Mutating a minibinder against a PD-(D/E)XK endonuclease-like protein

The target was a PD-(D/E)XK endonuclease-like domain-containing protein from Chloroflexota.

Target sequence: MKTVFSDEVVQVTELKRNQRYWLDRARKTGGVTIVQGKLADLVLAPRQAVAESAQAVHYARMMSQFFLETVRADRELKDSVVFPWFKDLDGEDRQEFYRELVETFAKCMTTGRWDVFDELLEDWQATAEASRNQELLEAWRTRGRAEDYIPLEVVGANKV

Starting binder sequence: MDEVTFQDKKKLIRAVQKLLRAYGLDPNEFKSLYFKQIAQIKTHRERKDYLREVESALEELASR

Backbone model:
Amino acid sequence: MKTVFSDEVVQVTELKRNQRYWLDRARKTGGVTIVQGKLADLVLAPRQAVAESAQAVHYARMMSQFFLETVRADRELKDSVVFPWFKDLDGEDRQEFYRELVETFAKCMTTGRWDVFDELLEDWQATAEASRNQELLEAWRTRGRAEDYIPLEVVGANKV
Amino acid sequence: MDEVTFQDKKKLIRAVQKLLRAYGLDPNEFKSLYFKQIAQIKTHRERKDYLREVESALEELASR
Repeated sequence: MKTVFSDEVVQVTELKRNQRYWLDRARKTGGVTIVQGKLADLVLAPRQAVAESAQAVHYARMMSQFFLETVRADRELKDSVVFPWFKDLDGEDRQEFYRELVETFAKCMTTGRWDVFDELLEDWQATAEASRNQELLEAWRTRGRAEDYIPLEVVGANKV
Repeated sequence: MDEVTFQDKKKLIRAVQKLLRAYGLDPNEFKSLYFKQIAQIKTHRERKDYLREVESALEELASR
């Protein structure tokens, strides 16, 4: 098995004697196991690699929990503990959400770019919240007034 | 009927989110603005014009 961590093992005292060497090894190999007597082993690893692995586990657990909700539903899932805003999506939104969720999850597992997954969830949450936004509901109930139309060129004036 | 529905406006929100993301922008920074603009759209002609105007503005910004 090719591991996230190398098979390299170092005693704490050797790590102290050769700190630069073992830091460089950890960066190059993805991890070095630190042994200290009978204490549980530790791993010296690049922060980014550890963060990406933790993120992958977090999102995999989230997806597993959501998948269980969908499998256990009688005919279709209507309410989700994983995504509290899911109940505000209608049937067409839910189908698009399922497709994008699975596609984005699979991509993130390959790329490690979990910020893309967060962006997807944020955007869907905002979409779901649109039906509960009182300002939007009032505007949609009110007959359109000419002064209420804001030309998009105002948005385009903002610098990136 | 030529009027946009509530569901049509939600689909337009999704389209704008995707377009902003495609140009490297964070939709949350613009949410109040495009939500308000989309809420004012009444016809499918206005919907198509709005989306085209968003894309044109983003294309112009990207070209600078």

Nothing was measured at the bench; every structure and every change in binding came from a model's predictions.

Round 1 gave the binder histidine in place of Lys18 and glutamate in place of Gln37. Predicted affinity was lower than for the starting design, which remained the reference. Lys18, on helix 1, had formed a salt bridge with target Glu100, and Gln37, on helix 2, had hydrogen-bonded to the backbone of target Ile150. The variant could not be placed reliably, but mostly neutral histidine pairs less well with an acid, and glutamate lacks glutamine's hydrogen-bond donor, so either mutation could have hurt.

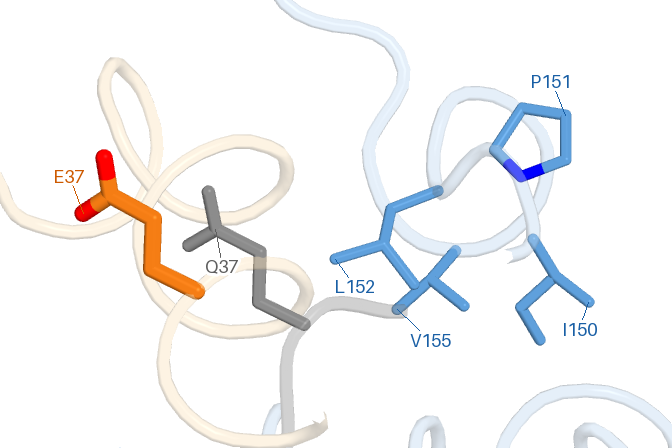
Glutamate (orange) in place of binder Gln37 (gray), with target Ile150, Pro151, Leu152 and Val155 in blue. Each close-up shows one of several predicted models, with close polar atoms joined by dashes; a bond that most other predictions lack is treated as absent in the text.

Round 2 put valine in place of Ile41 and glutamine in place of Glu53, and predicted affinity was higher. Binder position 41, in a loop, made no lasting contact either way. On helix 3, Gln53 hydrogen-bonded to target Tyr149, where the glutamate had lacked a steady partner, a plausible source of the gain. Elsewhere, binder Glu3 paired with target Arg143 and binder Lys42 reached the backbone of target Ala139, while binder Lys11 lost its salt bridge. This design became the reference.

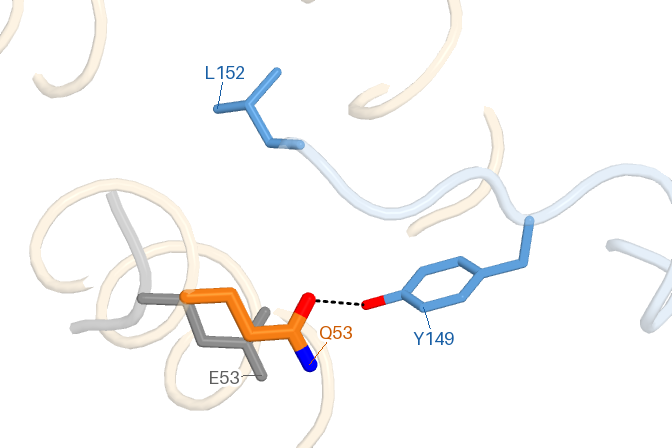
Glutamine in place of binder Glu53, with target Tyr149 and Leu152.

In round 3, arginine in place of Lys10 left predicted affinity about the same. On binder helix 1, the lysine had bridged target Asp90 and Asp93. Arginine kept the Asp93 pairing and hydrogen-bonded to the backbone of target Asp88, but gave up Asp90, and the recent contacts of binder Glu3 and Lys42 disappeared. The trade appeared roughly even, and the reference kept its lysine.

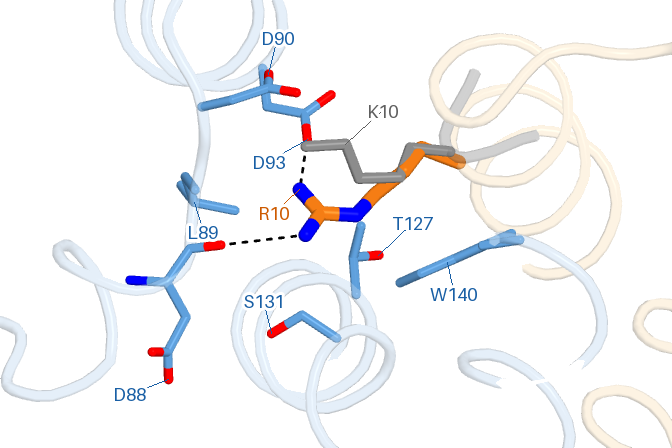
Arginine in place of binder Lys10, with target residues including Asp88, Asp90, Asp93 and Thr127.

Round 4 combined methionine in place of Gln7 with arginine in place of Lys11. Predicted affinity was far lower, and neither was kept. On binder helix 1, Gln7 had rested against target Glu92 and hydrogen-bonded to target Asp93, whereas Lys11 only grazed that glutamate. Methionine cannot supply such a bond, a possible cause, although no dependable complex emerged to show it.

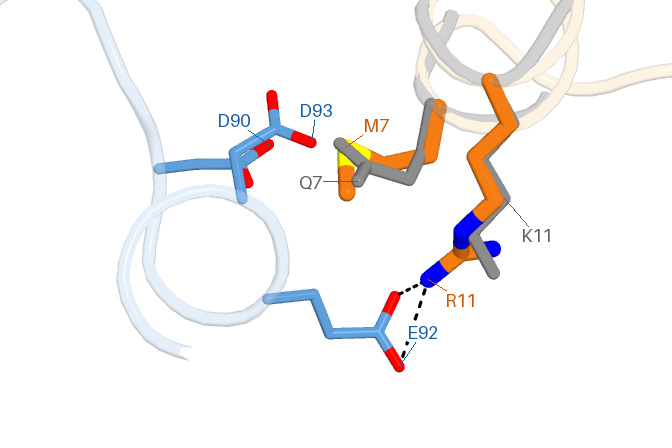
Methionine and arginine in place of binder Gln7 and Lys11, with target Asp90, Glu92 and Asp93.

With phenylalanine in place of Gln7 and tyrosine in place of Phe35, round 5 came out far lower in predicted affinity and was discarded. The binder's polar link to target Asp93 was again removed. Binder Phe35, on helix 2, had lain against target Ala126 and Ala130, a nonpolar patch that might accommodate a hydroxyl poorly. The variant's position was uncertain, and the two effects could not be separated.

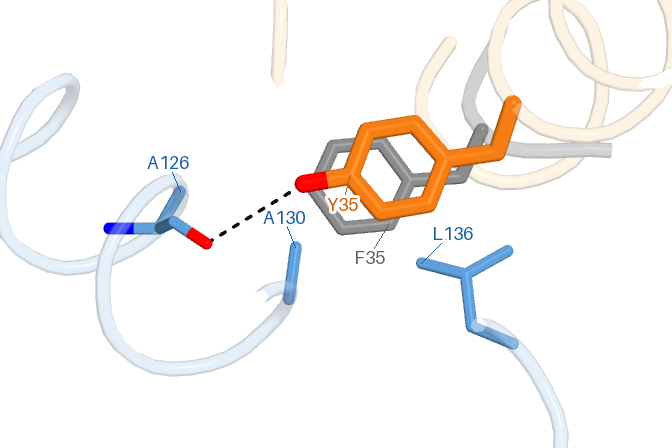
Tyrosine in place of binder Phe35, with target Ala126, Ala130 and Leu136.

Round 6 introduced tyrosine in place of Ala39 and isoleucine in place of Tyr50. The reference stood, since predicted affinity was much lower. Binder Ala39, on helix 2, had sat against target Leu136, while binder Tyr50, on helix 3, only brushed target Tyr149 and Leu152. A large ring may not have fitted where a methyl group had, though no trustworthy structure confirmed any crowding.

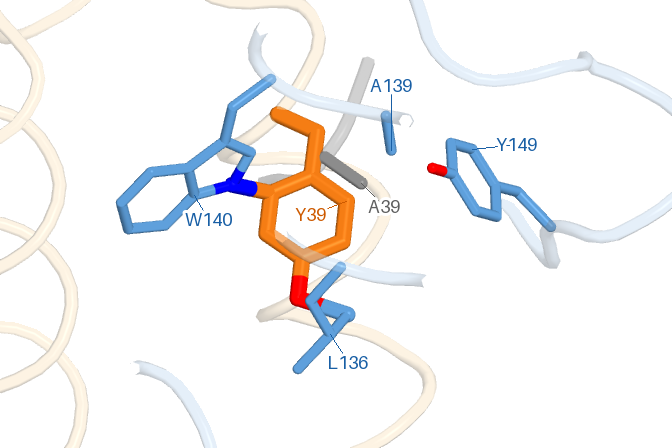
Tyrosine in place of binder Ala39, with target Leu136, Ala139, Trp140 and Tyr149.

Round 7 tried arginine in place of both Lys10 and Lys18, with essentially unchanged predicted affinity. Binder Arg10 again exchanged target Asp90 for the Asp88 backbone, and binder Arg18 kept the salt bridge to target Glu100 while adding Glu96. Among other shifts, binder Gln7 lost its bond to target Asp93. Preserving positive charge seemed sufficient here, and the extra pairing brought no net benefit. Neither mutation was carried forward.

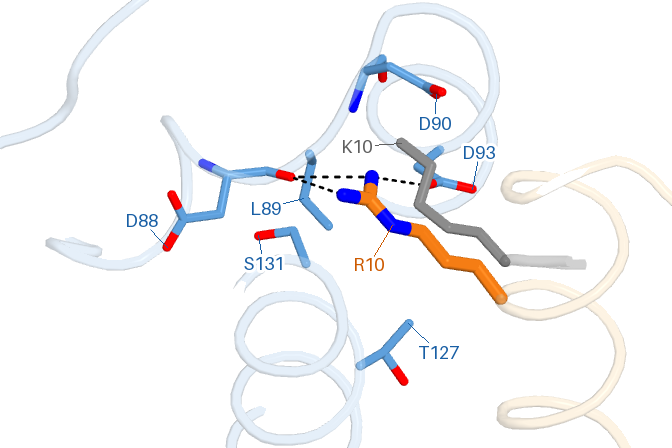
Arginine in place of binder Lys10, shown among target Asp88, Leu89, Asp90, Asp93, Thr127 and Ser131.

Isoleucine in place of Gln37, the sole mutation of round 8, made predicted affinity far lower and was dropped. The binder's glutamine had hydrogen-bonded to the backbone of target Ile150 and Pro151 and leaned on Leu152 in the same loop. An isoleucine side chain cannot form those bonds, which probably explained the decline, though the model found no convincing arrangement for the variant.

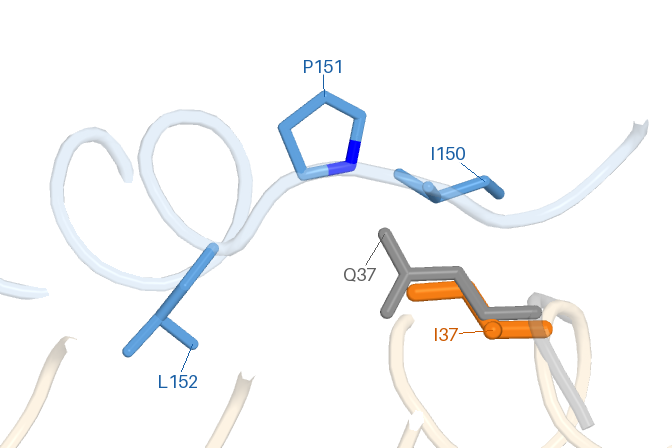
Isoleucine in place of binder Gln37, with target Ile150, Pro151 and Leu152.

Round 9 brought lysine in place of Arg14 and isoleucine in place of Leu25. Predicted affinity was far lower, so the reference held. Binder Arg14, on helix 1, had pressed against target Trp124 and Thr127, while the binder's loop residue Leu25 had no persistent contact. Lysine keeps the charge but lacks arginine's flat guanidinium group, so shape may have mattered. With the complex poorly defined, an effect on the loop also remained possible.

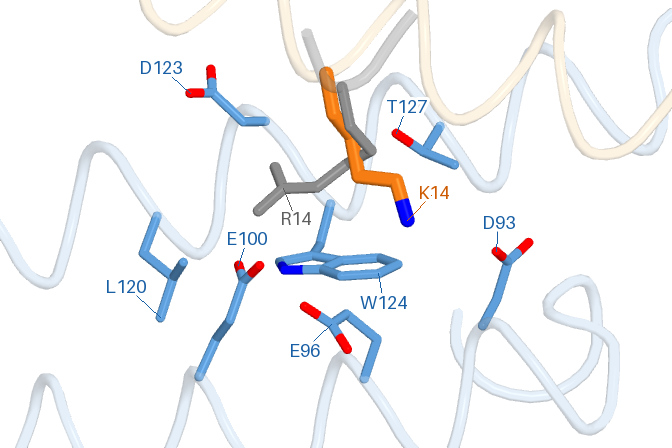
Lysine in place of binder Arg14, with target residues including Glu96, Asp123, Trp124 and Thr127.

Lysine in place of Gln7 and alanine in place of Val16 gave round 10 a lower predicted affinity, and both were set aside. Although binder position 7 faced target Glu92 and Asp93, a positive charge there did not yield a well-defined complex. Binder Val16 had no regular contact with the target, but trimming it might have loosened the binder's own fold.

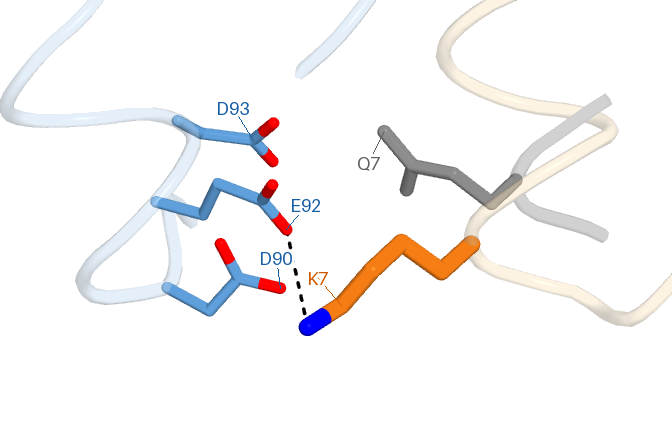
Lysine in place of binder Gln7, with target Asp90, Glu92 and Asp93.

Round 11 tested isoleucine in place of Arg21 alone. Predicted affinity was much lower, and the arginine stayed. From binder helix 1 it had formed salt bridges with target Glu119, Glu122 and Asp123. The variant's placement was unreliable, but a short hydrocarbon offers nothing to an acidic cluster, so lost charge pairing was the likely cause.

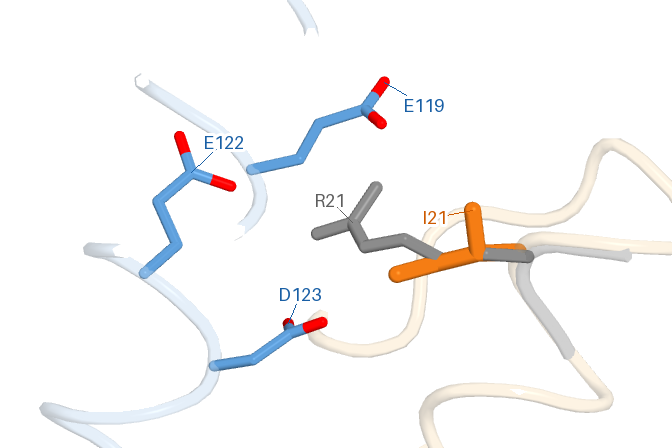
Isoleucine in place of binder Arg21, overlaid on the earlier design's pose, with target Glu119, Glu122 and Asp123.

In round 12, glutamine in place of Glu3 came with leucine in place of Phe35, and predicted affinity was lower. Binder Glu3, in a loop near the chain's start, had paired with target Arg143, and binder Phe35 had covered target Ala126 and Ala130. Either the missing charge or the smaller nonpolar surface could have been responsible, and the uncertain structure did not distinguish them. The reference was unchanged.

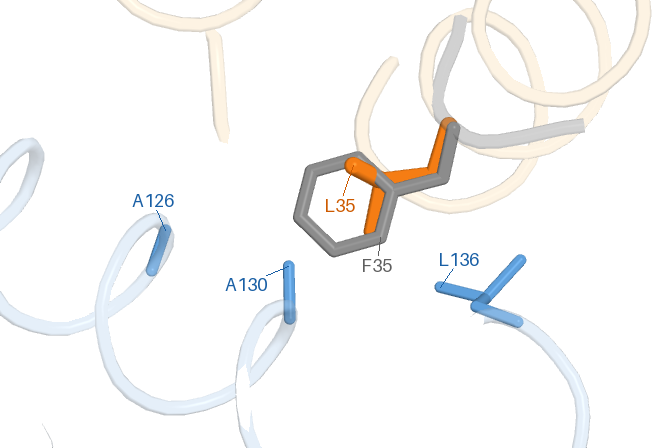
Leucine in place of binder Phe35, with target Ala126, Ala130 and Leu136.

Round 13 put tryptophan in place of Ile38, for a far lower predicted affinity, and the mutation was rejected. Ile38, on binder helix 2, had no stable contact with the target, and the variant settled into no clear binding position, so contacts did not explain the result. The bulky ring may have disturbed how the binder's helices fitted together.

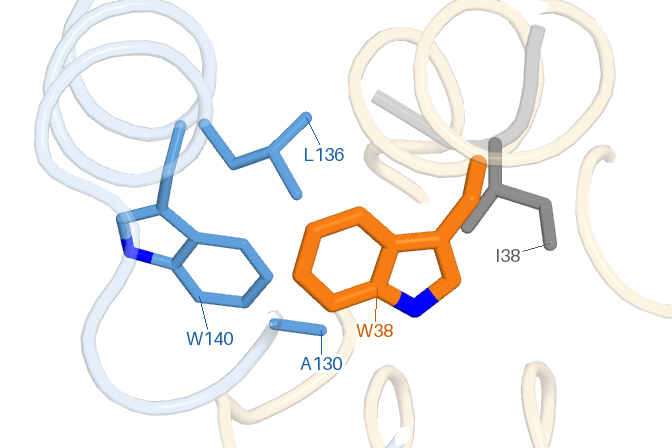
Tryptophan in place of binder Ile38, with target Ala130, Leu136 and Trp140.

Round 14 paired arginine in place of Ile38 with glycine in place of Ala39. Predicted affinity was far lower, leaving the reference as it was and no credible complex to inspect. Glycine removed the methyl group that had touched target Leu136. Together with round 13, however, the result suggested that binder position 38 might need a compact nonpolar side chain.

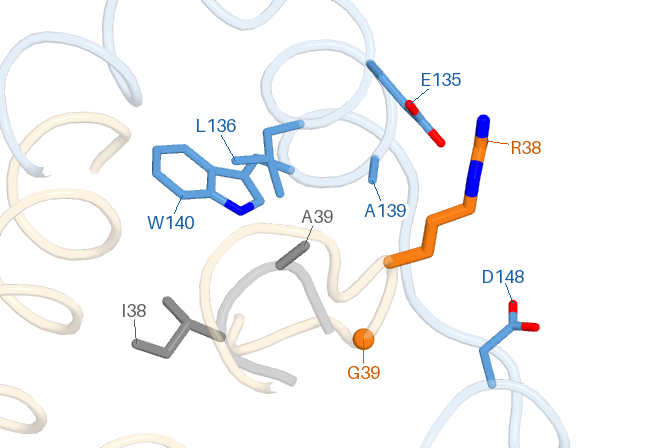
Arginine and glycine in place of binder Ile38 and Ala39, overlaid on the earlier design's pose, with target Glu135, Leu136, Ala139, Trp140 and Asp148.

In round 15, arginine in place of Gln17 made predicted affinity far higher. On binder helix 1, the glutamine had touched target Asp123 and hydrogen-bonded to its backbone. Arginine formed salt bridges with target Glu122 and Asp123 and lay against target Ala126, so a long, positive side chain apparently suited this acidic patch. Binder Arg14 gained a hydrogen bond to target Thr127, and binder Asp26 no longer sat near the like charge of target Glu122. Binder Lys18 and Arg21 gave up their bridges to target Glu100 and Glu122, respectively. This design became the reference.

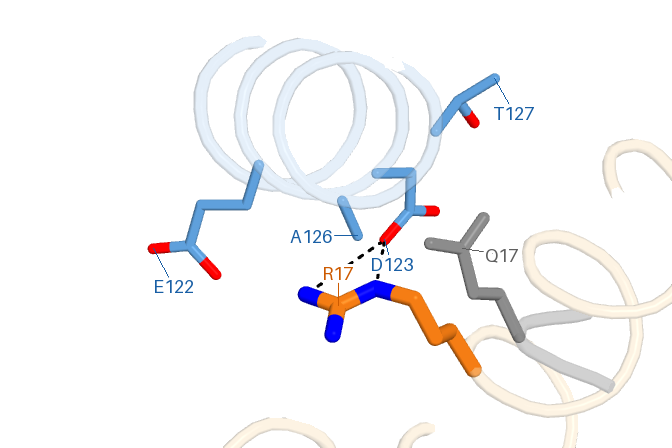
Arginine in place of binder Gln17, with target Glu122, Asp123, Ala126 and Thr127.

Round 16 introduced leucine in place of Lys9 and glycine in place of Ala39. Predicted affinity was higher, and both were kept. Neither old binder residue had held a steady contact in the round 15 reference. Leu9, on helix 1, now packed against target Trp140, while Gly39 lightly touched target Leu136, Ala139 and Trp140. Binder Gln7 also gained a hydrogen bond to target Asp90, and binder Lys42 bonded to the backbone of target Ala139 and Thr142. Covering the tryptophan was a plausible benefit, and glycine may have allowed a closer approach, but neither mutation was tested alone.

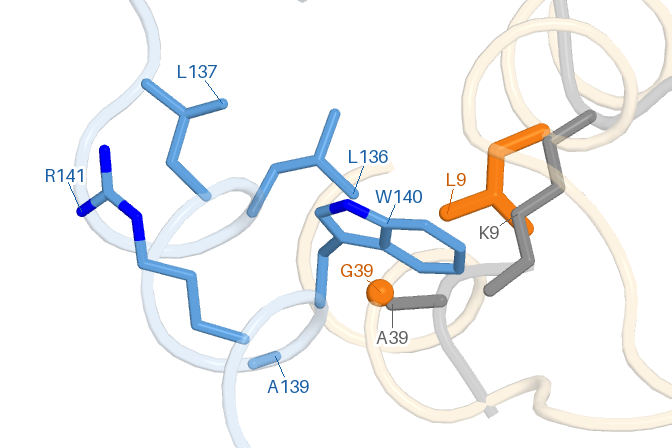
Leucine and glycine in place of binder Lys9 and Ala39, with target Leu136, Leu137, Ala139, Trp140 and Arg141.

The round 16 design was the best overall, with a confidently modelled interface and far higher predicted affinity than the start. It carried the new residues Leu9, Arg17, Gly39, Val41 and Gln53.

Final binder sequence: MDEVTFQDLKKLIRAVRKLLRAYGLDPNEFKSLYFKQIGQVKTHRERKDYLRQVESALEELASR

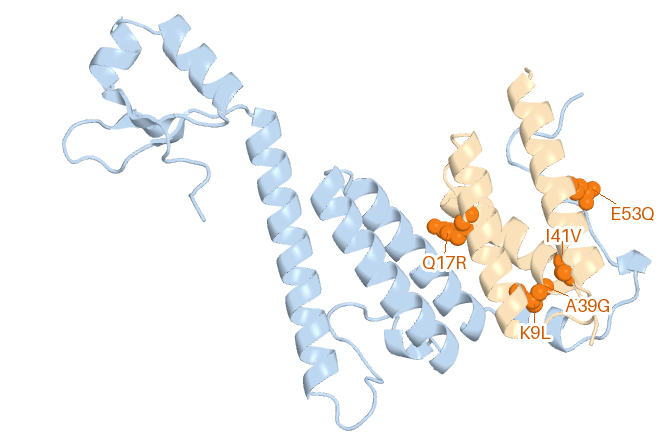
The whole final complex, with the target pale blue, the binder pale orange and side chains that differ from the start as orange spheres.

Above all, the predictions favored positive side chains along binder helix 1, facing the target's acids: Lys10 toward Asp90 and Asp93, Arg14 toward Glu96, Arg17 toward Glu122 and Asp123, and Arg21 toward Glu119 and Asp123. Single mutations supported arginine at 17 and 21, while position 10 accepted lysine or arginine. They also favored nonpolar cover nearby, with binder Val4, Phe6 and Leu9 on target Trp140 and binder Phe35 on target Ala130. Hydrogen bonds suited the rest, from binder Gln7 to target Asp90 and Asp93 and from binder Lys42 to the target backbone. Glutamine was also preferred at binder position 37, although its earlier bonds were not among the final contacts.

The predictions argued most directly against isoleucine at binder positions 21 and 37 and tryptophan at 38, where even a residue without steady target contact mattered. Replacing binder Gln7, Arg14 or Phe35, or putting a large ring at 39, also looked unfavorable, with less certainty because each was tried only alongside another mutation.